The target is a winged helix-turn-helix domain-containing protein from Pseudomonadota, and the sequence here may be just one domain of it.

Target sequence: MHHPKSTHSEAQRQRILEALRHRPQTSYDLRRLGCYQAPARVKELRDRLGYVITTDRITLVDRDGYTHPRAALYTLVSEPDGQRPQ

The site centres on the target's strands at residues 52–61 and 73–77, with neighbouring helices and loops. It mixes hydrophobic side chains, charged groups and exposed backbone. The binder is an antibody Fv made of VH and VL chains.

Starting design: VH: QVQLQQSGPGLVKPSQTLSLTCGISGDSVSSSFFFWNWLRQSPSRGLEWLGRTLNYEGGSNDYAVSMKSRITINPDTSRNQFSLQLNSVTPEDTAVYYCARRGLWLLKKPGDPGLVWGRGTLVTVSS VL: QSVLTQPPSASGTPGQRVTISCSGSSSNIEDGYLNWYQQVPGKPPKLLIYYNNLRPSGVSDRFSGSKSGTSASLAISGLQSEDEADYYCEAEDTSTSVTVFGGGTKLTVL

Numbering runs sequentially along each chain rather than following an antibody scheme. Every structure here is predicted, and every binding outcome is inferred from those predictions, with nothing measured. Each round mutates the best design so far, called the parent sequence, and is compared with it.

## Round 1: VH R102A

With VH R102A, the binder's predicted hold on the target loosens sharply. In the parent, this CDR-H3 arginine forms a salt bridge with target D56. Alanine has neither the charge nor the reach to do so, and the mutant cannot be placed reliably on the target. The salt bridge therefore looks like an anchor.

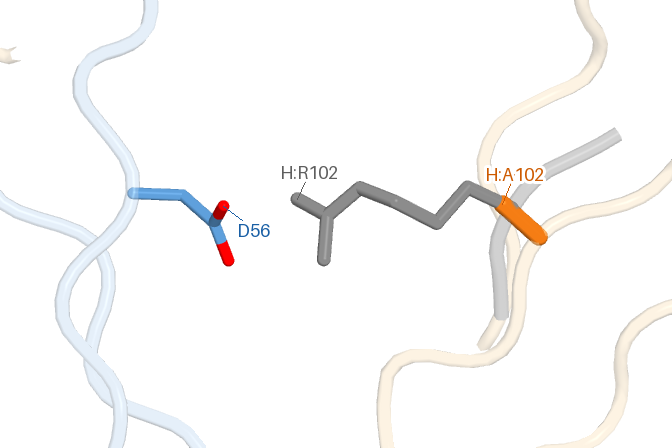
VH R102A beside target D56, with the old side chain in gray, the new one in orange and the target residue in blue. Each close-up shows one of several predicted models, with close polar atoms joined by dashes; the description keeps to bonds found in a majority of the models.

## Round 2: VH E57G + R102E + W105G + VL S97V

Adding these mutations should make binding much weaker. VH E57 sits near the like-charged target D29, VH W105 grazes target H22, and VL S97 rests against target R57 and hydrogen-bonds to its backbone. No dependable complex emerges for the mutant. Turning VH R102 into an acid opposite target D56 is a plausible culprit, although its effect is not isolated.

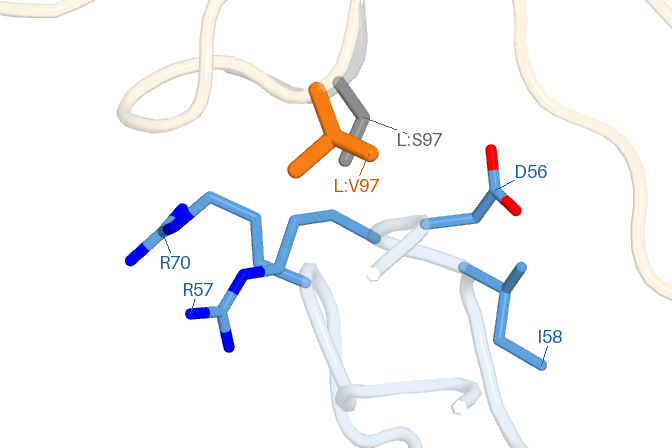
VL S97V overlaid on the parent's pose, near target D56, R57, I58 and R70.

## Round 3: VH F35M + S60T + VL Y51N + S97N

Once these mutations are in the sequence, affinity is expected to be far lower. In the parent, VH F35 covers target D56 and I58, VH S60 meets target T59, and VL Y51 lies against target V52 and T54 while bonding to the backbone of target I53. Losing the broad aromatic faces may be costly, but the mutant's placement is too uncertain to assign blame.

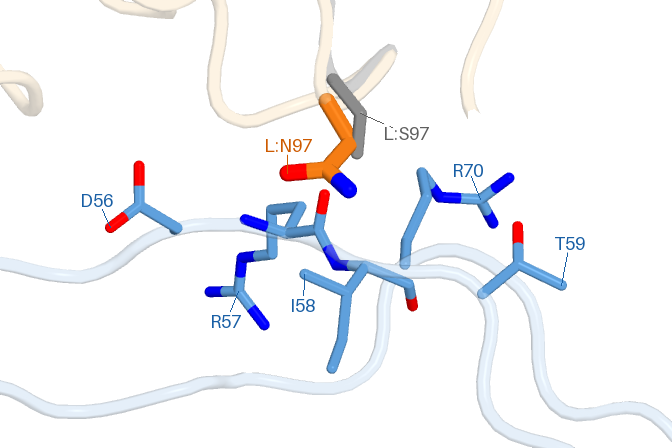
VL S97N overlaid on the parent's pose, near target D56 to T59 and R70.

## Round 4: VH R102I + W105G + VL N53R + S97A

If these mutations are engineered into the binder, the target should find it a looser partner. VL N53 has no consistent contact to lose, whereas isoleucine at VH 102 cannot pair with target D56, and alanine at VL 97 lacks serine's hydroxyl. The new contacts are uncertain, but the result again fits a need for the arginine.

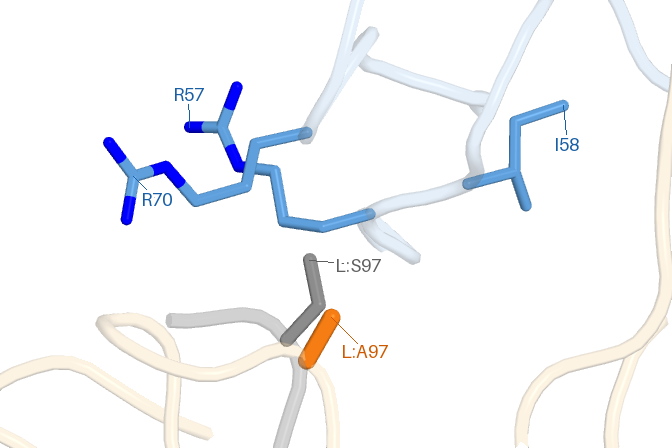
VL S97A beside target R57, I58 and R70.

## Round 5: VH Y56K

With VH Y56K, the modelled hold loosens greatly. This CDR-H2 tyrosine hydrogen-bonds to target R23, D29 and the backbone of P24, and leans on target T26 and L73. Lysine could in principle pair with target D29, yet no convincing bound arrangement appears. A complementary charge alone seems insufficient here.

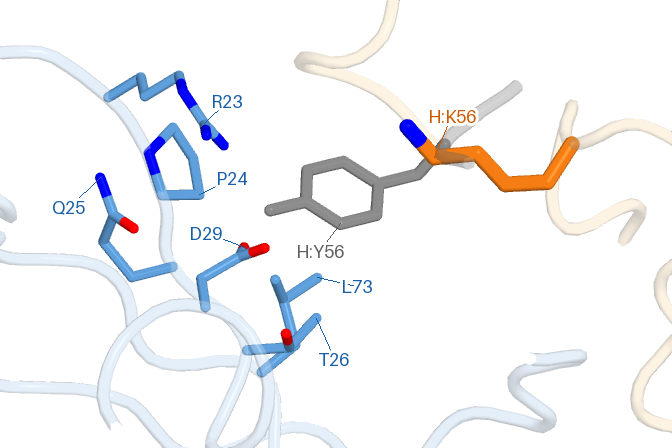
VH Y56K overlaid on the parent's pose, near target R23 to T26, D29 and L73.

## Round 6: VH Y56G

Adding VH Y56G should make binding weaker. Glycine removes the ring and hydroxyl that face the target, and the binder's position is again unclear. The penalty is smaller than for lysine, suggesting that an ill-suited side chain can cost more than an absent one.

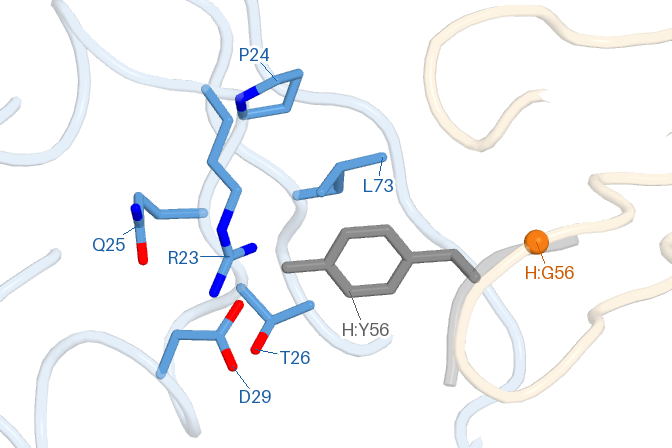
VH Y56G overlaid on the parent's pose, near target R23 to T26, D29 and L73.

## Round 7: VL E92Q

Once VL E92Q is in the sequence, predicted affinity is higher. The CDR-L3 glutamate hydrogen-bonds to the backbone of target R57, but puts a negative charge near target D56. Glutamine is similar in shape and neutral, so it keeps the bond while probably relieving repulsion. This mutant becomes the parent sequence.

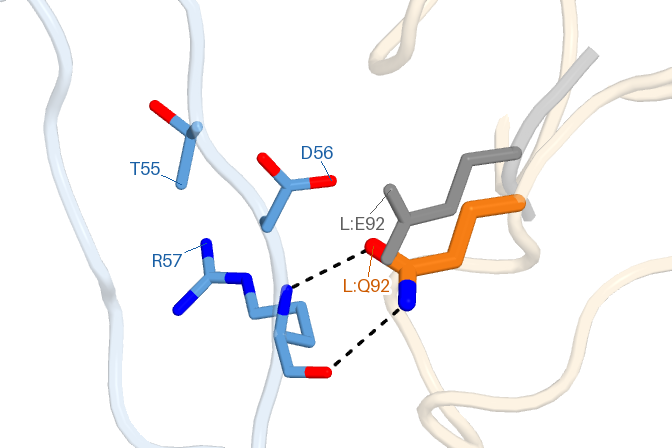
VL E92Q beside target T55, D56 and R57.

## Round 8: VH L106A

If VH L106A is introduced, the target is predicted to find the binder a looser partner. This CDR-H3 leucine only brushes target T75 and L76 in the current parent, and alanine brushes target V77. VH Y56 even regains its bond to the backbone of target P24, so the contacts do not explain the loss. Leucine stays.

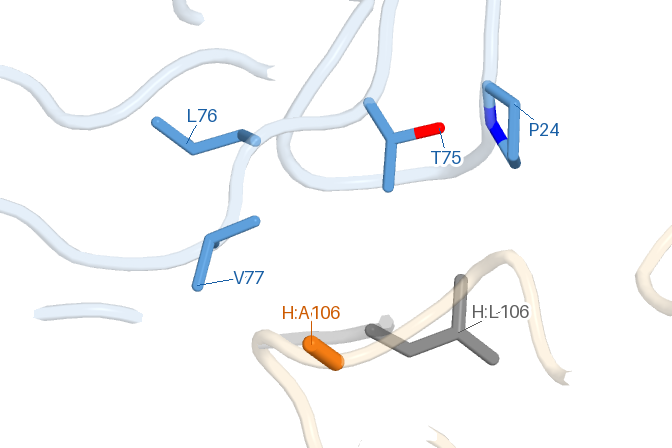
VH L106A beside target P24, T75, L76 and V77.

## Round 9: VH W105K + L106I + VL Y51Q + S97T

With these mutations, the computed hold loosens considerably. VH K105 loses tryptophan's light touch on target T75, and VL Q51 keeps target T54 but loses V52, which VL Y50 picks up. VH I106 takes over target L76 from VH L107, while VL T97 extends its contact from target R57 to I58 and R70. The lost aromatic rings may outweigh the new contacts, though no mutation is isolated. The parent is retained.

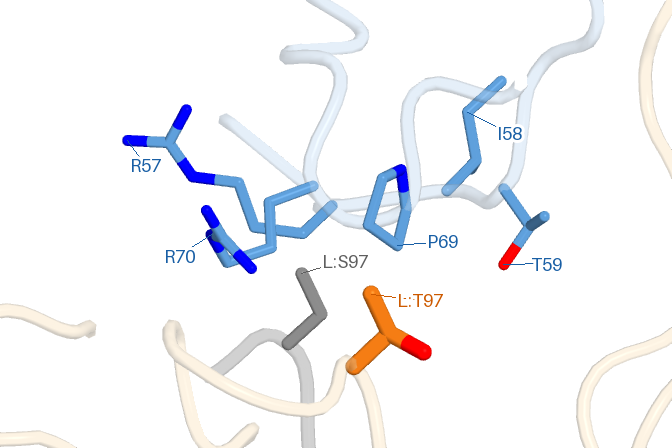
VL S97T beside target R57, I58, T59, P69 and R70.

## Round 10: VH Y56R + G59A + VL Y33E + S97A

Adding these mutations should make binding tighter. In CDR-L1, VL Y33 merely skims target T54 to D56, whereas glutamate forms a salt bridge with target R46, rests on T54 and bonds to the backbone of T55. VH R56 trades tyrosine's contacts for a salt bridge with target D29 and a bond to the backbone of P24, despite lying near the positive target R23.

VH A59 remains peripheral, and VL A97 still touches target R57. The new charge pairs plausibly drive the gain, but the credit belongs to the whole set, which enters the parent sequence.

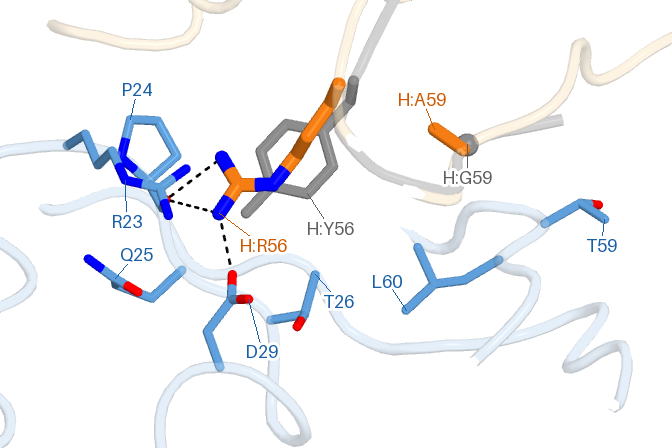
VH Y56R + G59A beside target R23 to T26, D29, T59 and L60.

## Round 11: VH L106Y

Once VH L106Y is in place, expected affinity is about unchanged. Leucine now rests on target V77, while tyrosine just grazes target L76. Neighbouring VH L107 picks up target V77 but gives up target R21 and a backbone bond to L76. Set beside the alanine result, this hints that bulk matters more than exact shape. The parent keeps leucine.

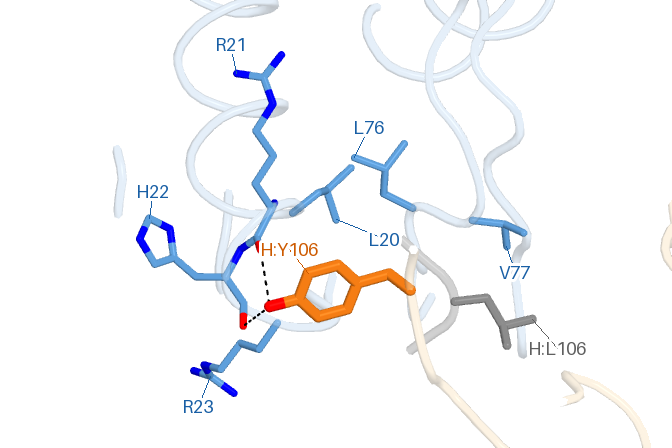
VH L106Y beside target L20 to R23, L76 and V77.

## Round 12: VH N61Y

If VH N61Y is engineered in, the target should find the binder much the same partner. Both asparagine and tyrosine hardly reach target T59 from this CDR-H2 position. Some hydrogen bonds shift or vanish elsewhere, but the ring seems to have little to engage. The mutation is not kept.

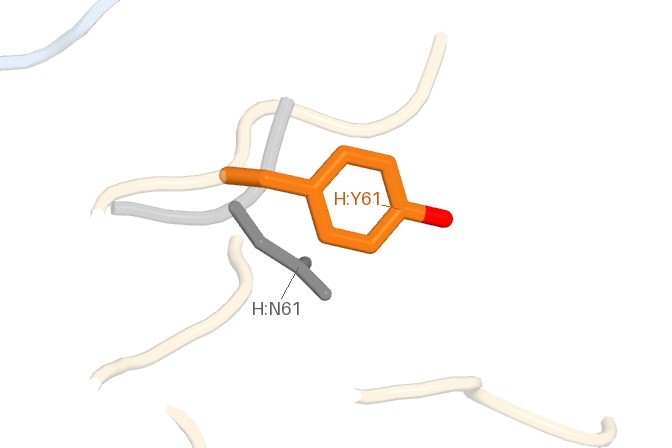
VH N61Y, with no target residue near enough to be drawn.

## Round 13: VH G58L

With VH G58L, the predicted hold is essentially unchanged. Glycine's backbone hydrogen-bonds to that of target V61, and leucine preserves this while adding contact with target D62. Elsewhere, VL Y51 gains a bond to the backbone of target I53 and VH L107 loses its bond to target L76. These changes may offset one another, and the parent stands.

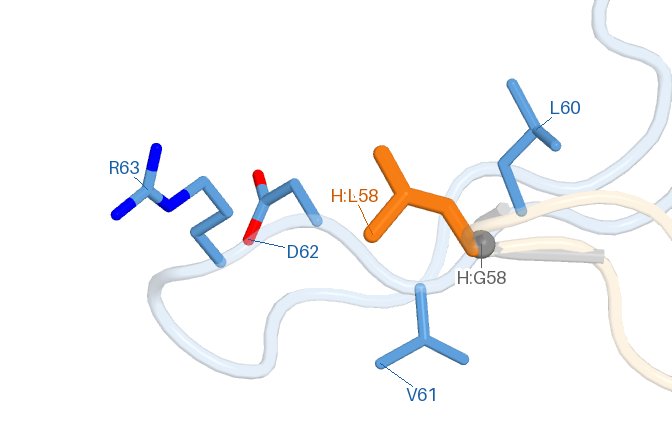
VH G58L beside target L60, V61, D62 and R63.

## Round 14: VH R56N

Adding VH R56N should make little difference to binding. Asparagine only skims target T26, giving up the salt bridge to target D29 and the bond to P24. However, the like-charge contact with target R23 also goes, and VH E57 pairs with target R32, which may compensate. Arginine stays, although it appears dispensable in this parent.

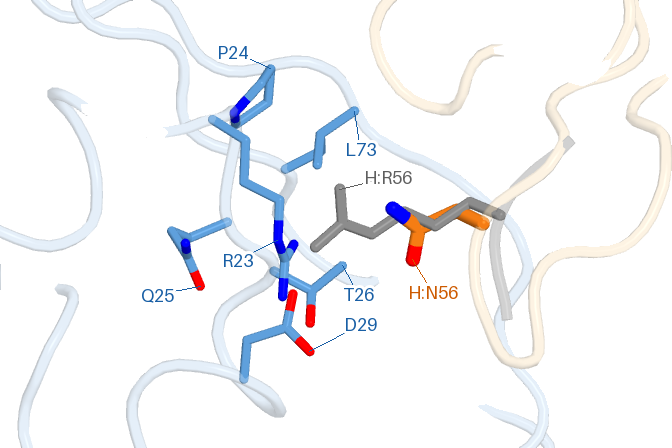
VH R56N beside target R23 to T26, D29 and L73.

## Round 15: VH L107Q + VL E33I + Q92N + A97W

Once these mutations are in the sequence, computed affinity is far lower. In the parent, VH L107 lies against target R21 and L76, VL E33 pairs with target R46, and VL Q92 and A97 meet target R57. The mutant has no trustworthy placement. Lost hydrophobic contact, lost charge pairing, shorter reach and crowding by tryptophan could each contribute.

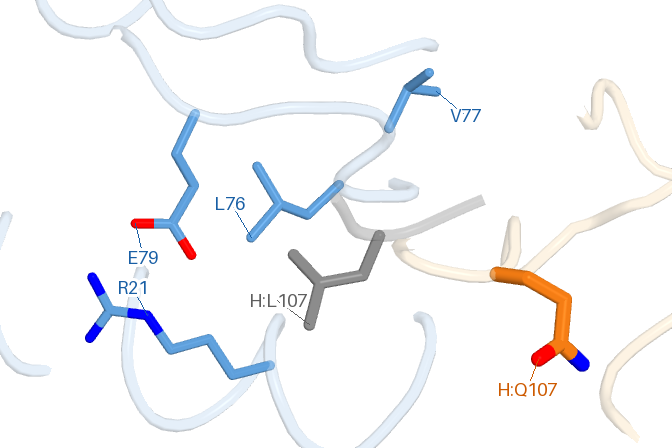
VH L107Q overlaid on the parent's pose, near target R21, L76, V77 and E79.

## Round 16: VH L104S

If VH L104S is introduced, the binder is expected to be a looser partner. This CDR-H3 leucine nestles against target P24 and L73, and its backbone bonds to target T75. Serine retains only a faint touch on target T75, and VH L107 loses its contact with target R21 and its bond to L76. Leucine's hydrophobic bulk may help seat the loop, and it stays.

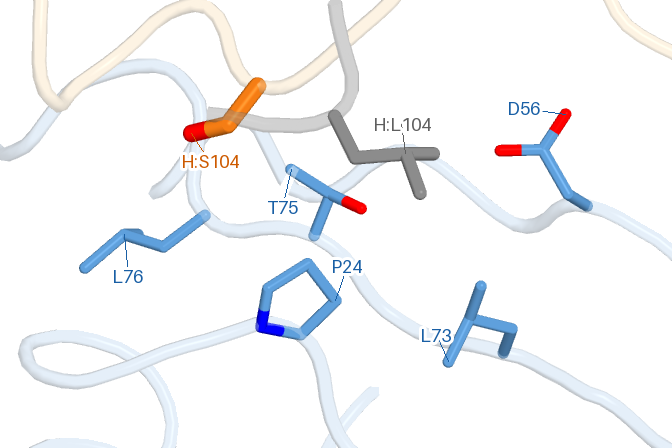
VH L104S beside target P24, D56, L73, T75 and L76.

## Round 17: VH L54R + L104P + VL Y51Q + S95I

With these mutations, the modelled hold loosens drastically. VH L54 and VL S95 make only glancing contacts in the parent, but VH L104 is well engaged and VL Y51 spans target V52 to T54. Proline may distort CDR-H3, and glutamine lacks tyrosine's flat face. Without a reliable mutant complex, these remain guesses.

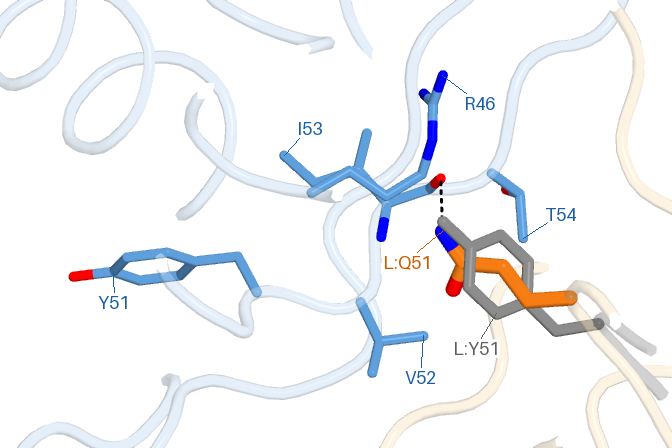
VL Y51Q beside target R46 and target Y51 to T54.

## Round 18: VH R52V

Adding VH R52V should make binding tighter. This CDR-H2 arginine bonds to the backbone of target R57, while valine makes no lasting contact, so the benefit is probably indirect. VH E57 gains a salt bridge with target R32, and VH W105 and K108 settle against target T75 and V77 respectively. In exchange, VH L104 releases target L73 and T75, and VH L106 releases target V77.

Removing a long, charged side chain may let the loops settle more favorably. The mutation is kept.

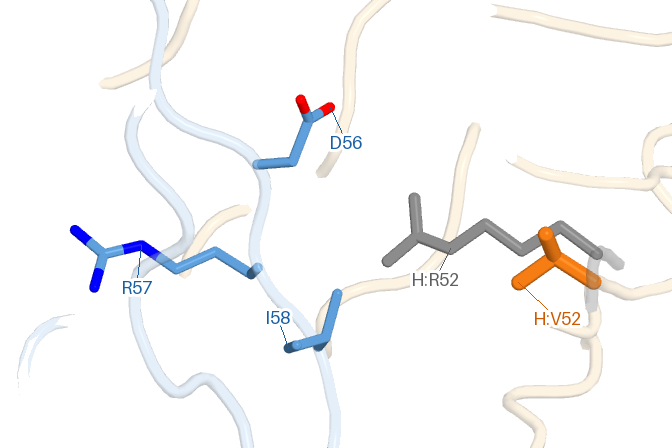
VH R52V beside target D56, R57 and I58.

## The resulting design

The best design overall carries VH R52V + Y56R + G59A + VL Y33E + E92Q + S97A. It is predicted to bind far better than the starting design, with moderate confidence in the modelled interface.

Final design: VH: QVQLQQSGPGLVKPSQTLSLTCGISGDSVSSSFFFWNWLRQSPSRGLEWLGVTLNREGASNDYAVSMKSRITINPDTSRNQFSLQLNSVTPEDTAVYYCARRGLWLLKKPGDPGLVWGRGTLVTVSS VL: QSVLTQPPSASGTPGQRVTISCSGSSSNIEDGELNWYQQVPGKPPKLLIYYNNLRPSGVSDRFSGSKSGTSASLAISGLQSEDEADYYCEAQDTSTAVTVFGGGTKLTVL

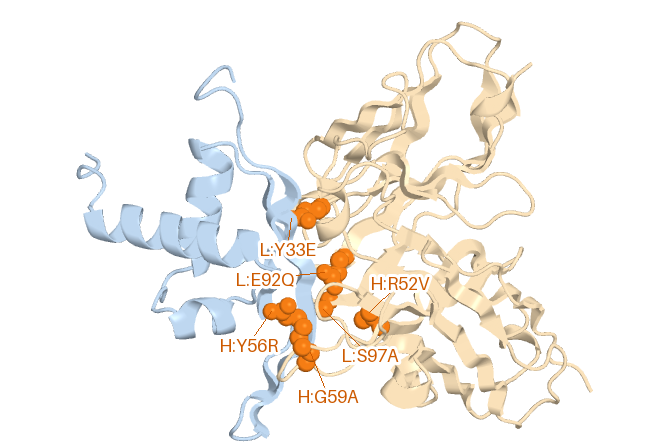
The whole final complex, with the target in pale blue, the binder in pale orange and side chains that differ from the start as orange spheres.

## What this target wants from a binder

The predictions most clearly favor complementing target D56, with arginine at VH 102 and a neutral hydrogen-bonding glutamine at VL 92. The best design also places acids opposite basic residues: VL E33 faces target R46, and VH E57 faces target R32 and R63. Their individual contributions are untested.

Around these charges, the predictions favor substantial hydrophobic side chains: leucine at VH 104, and leucine or tyrosine at VH 106. Aromatic rings cover much of the site, with VH F35 on target D56, I58 and L73, VH W105 on target L20 to P24 and T75, and VL Y51 on target V52 and T54. Replacing these rings always accompanies weaker predicted binding, though only in combined mutations.

In CDR-H2, VH G58 and S60 pair through their backbones with target V61 and T59, and valine is favored over arginine at VH 52. VH 56 may depend on context: tyrosine outperforms lysine and glycine in the starting design, while arginine and asparagine fare alike later. Small serine or alanine fits at VL 97, and larger residues there appear only in unfavorable combinations.

The predictions argue against removing VH R102, placing an acid beside target D56, or trimming VH L104 or L106 to small residues. Extra bulk at VH 58 or 61 brings no expected gain.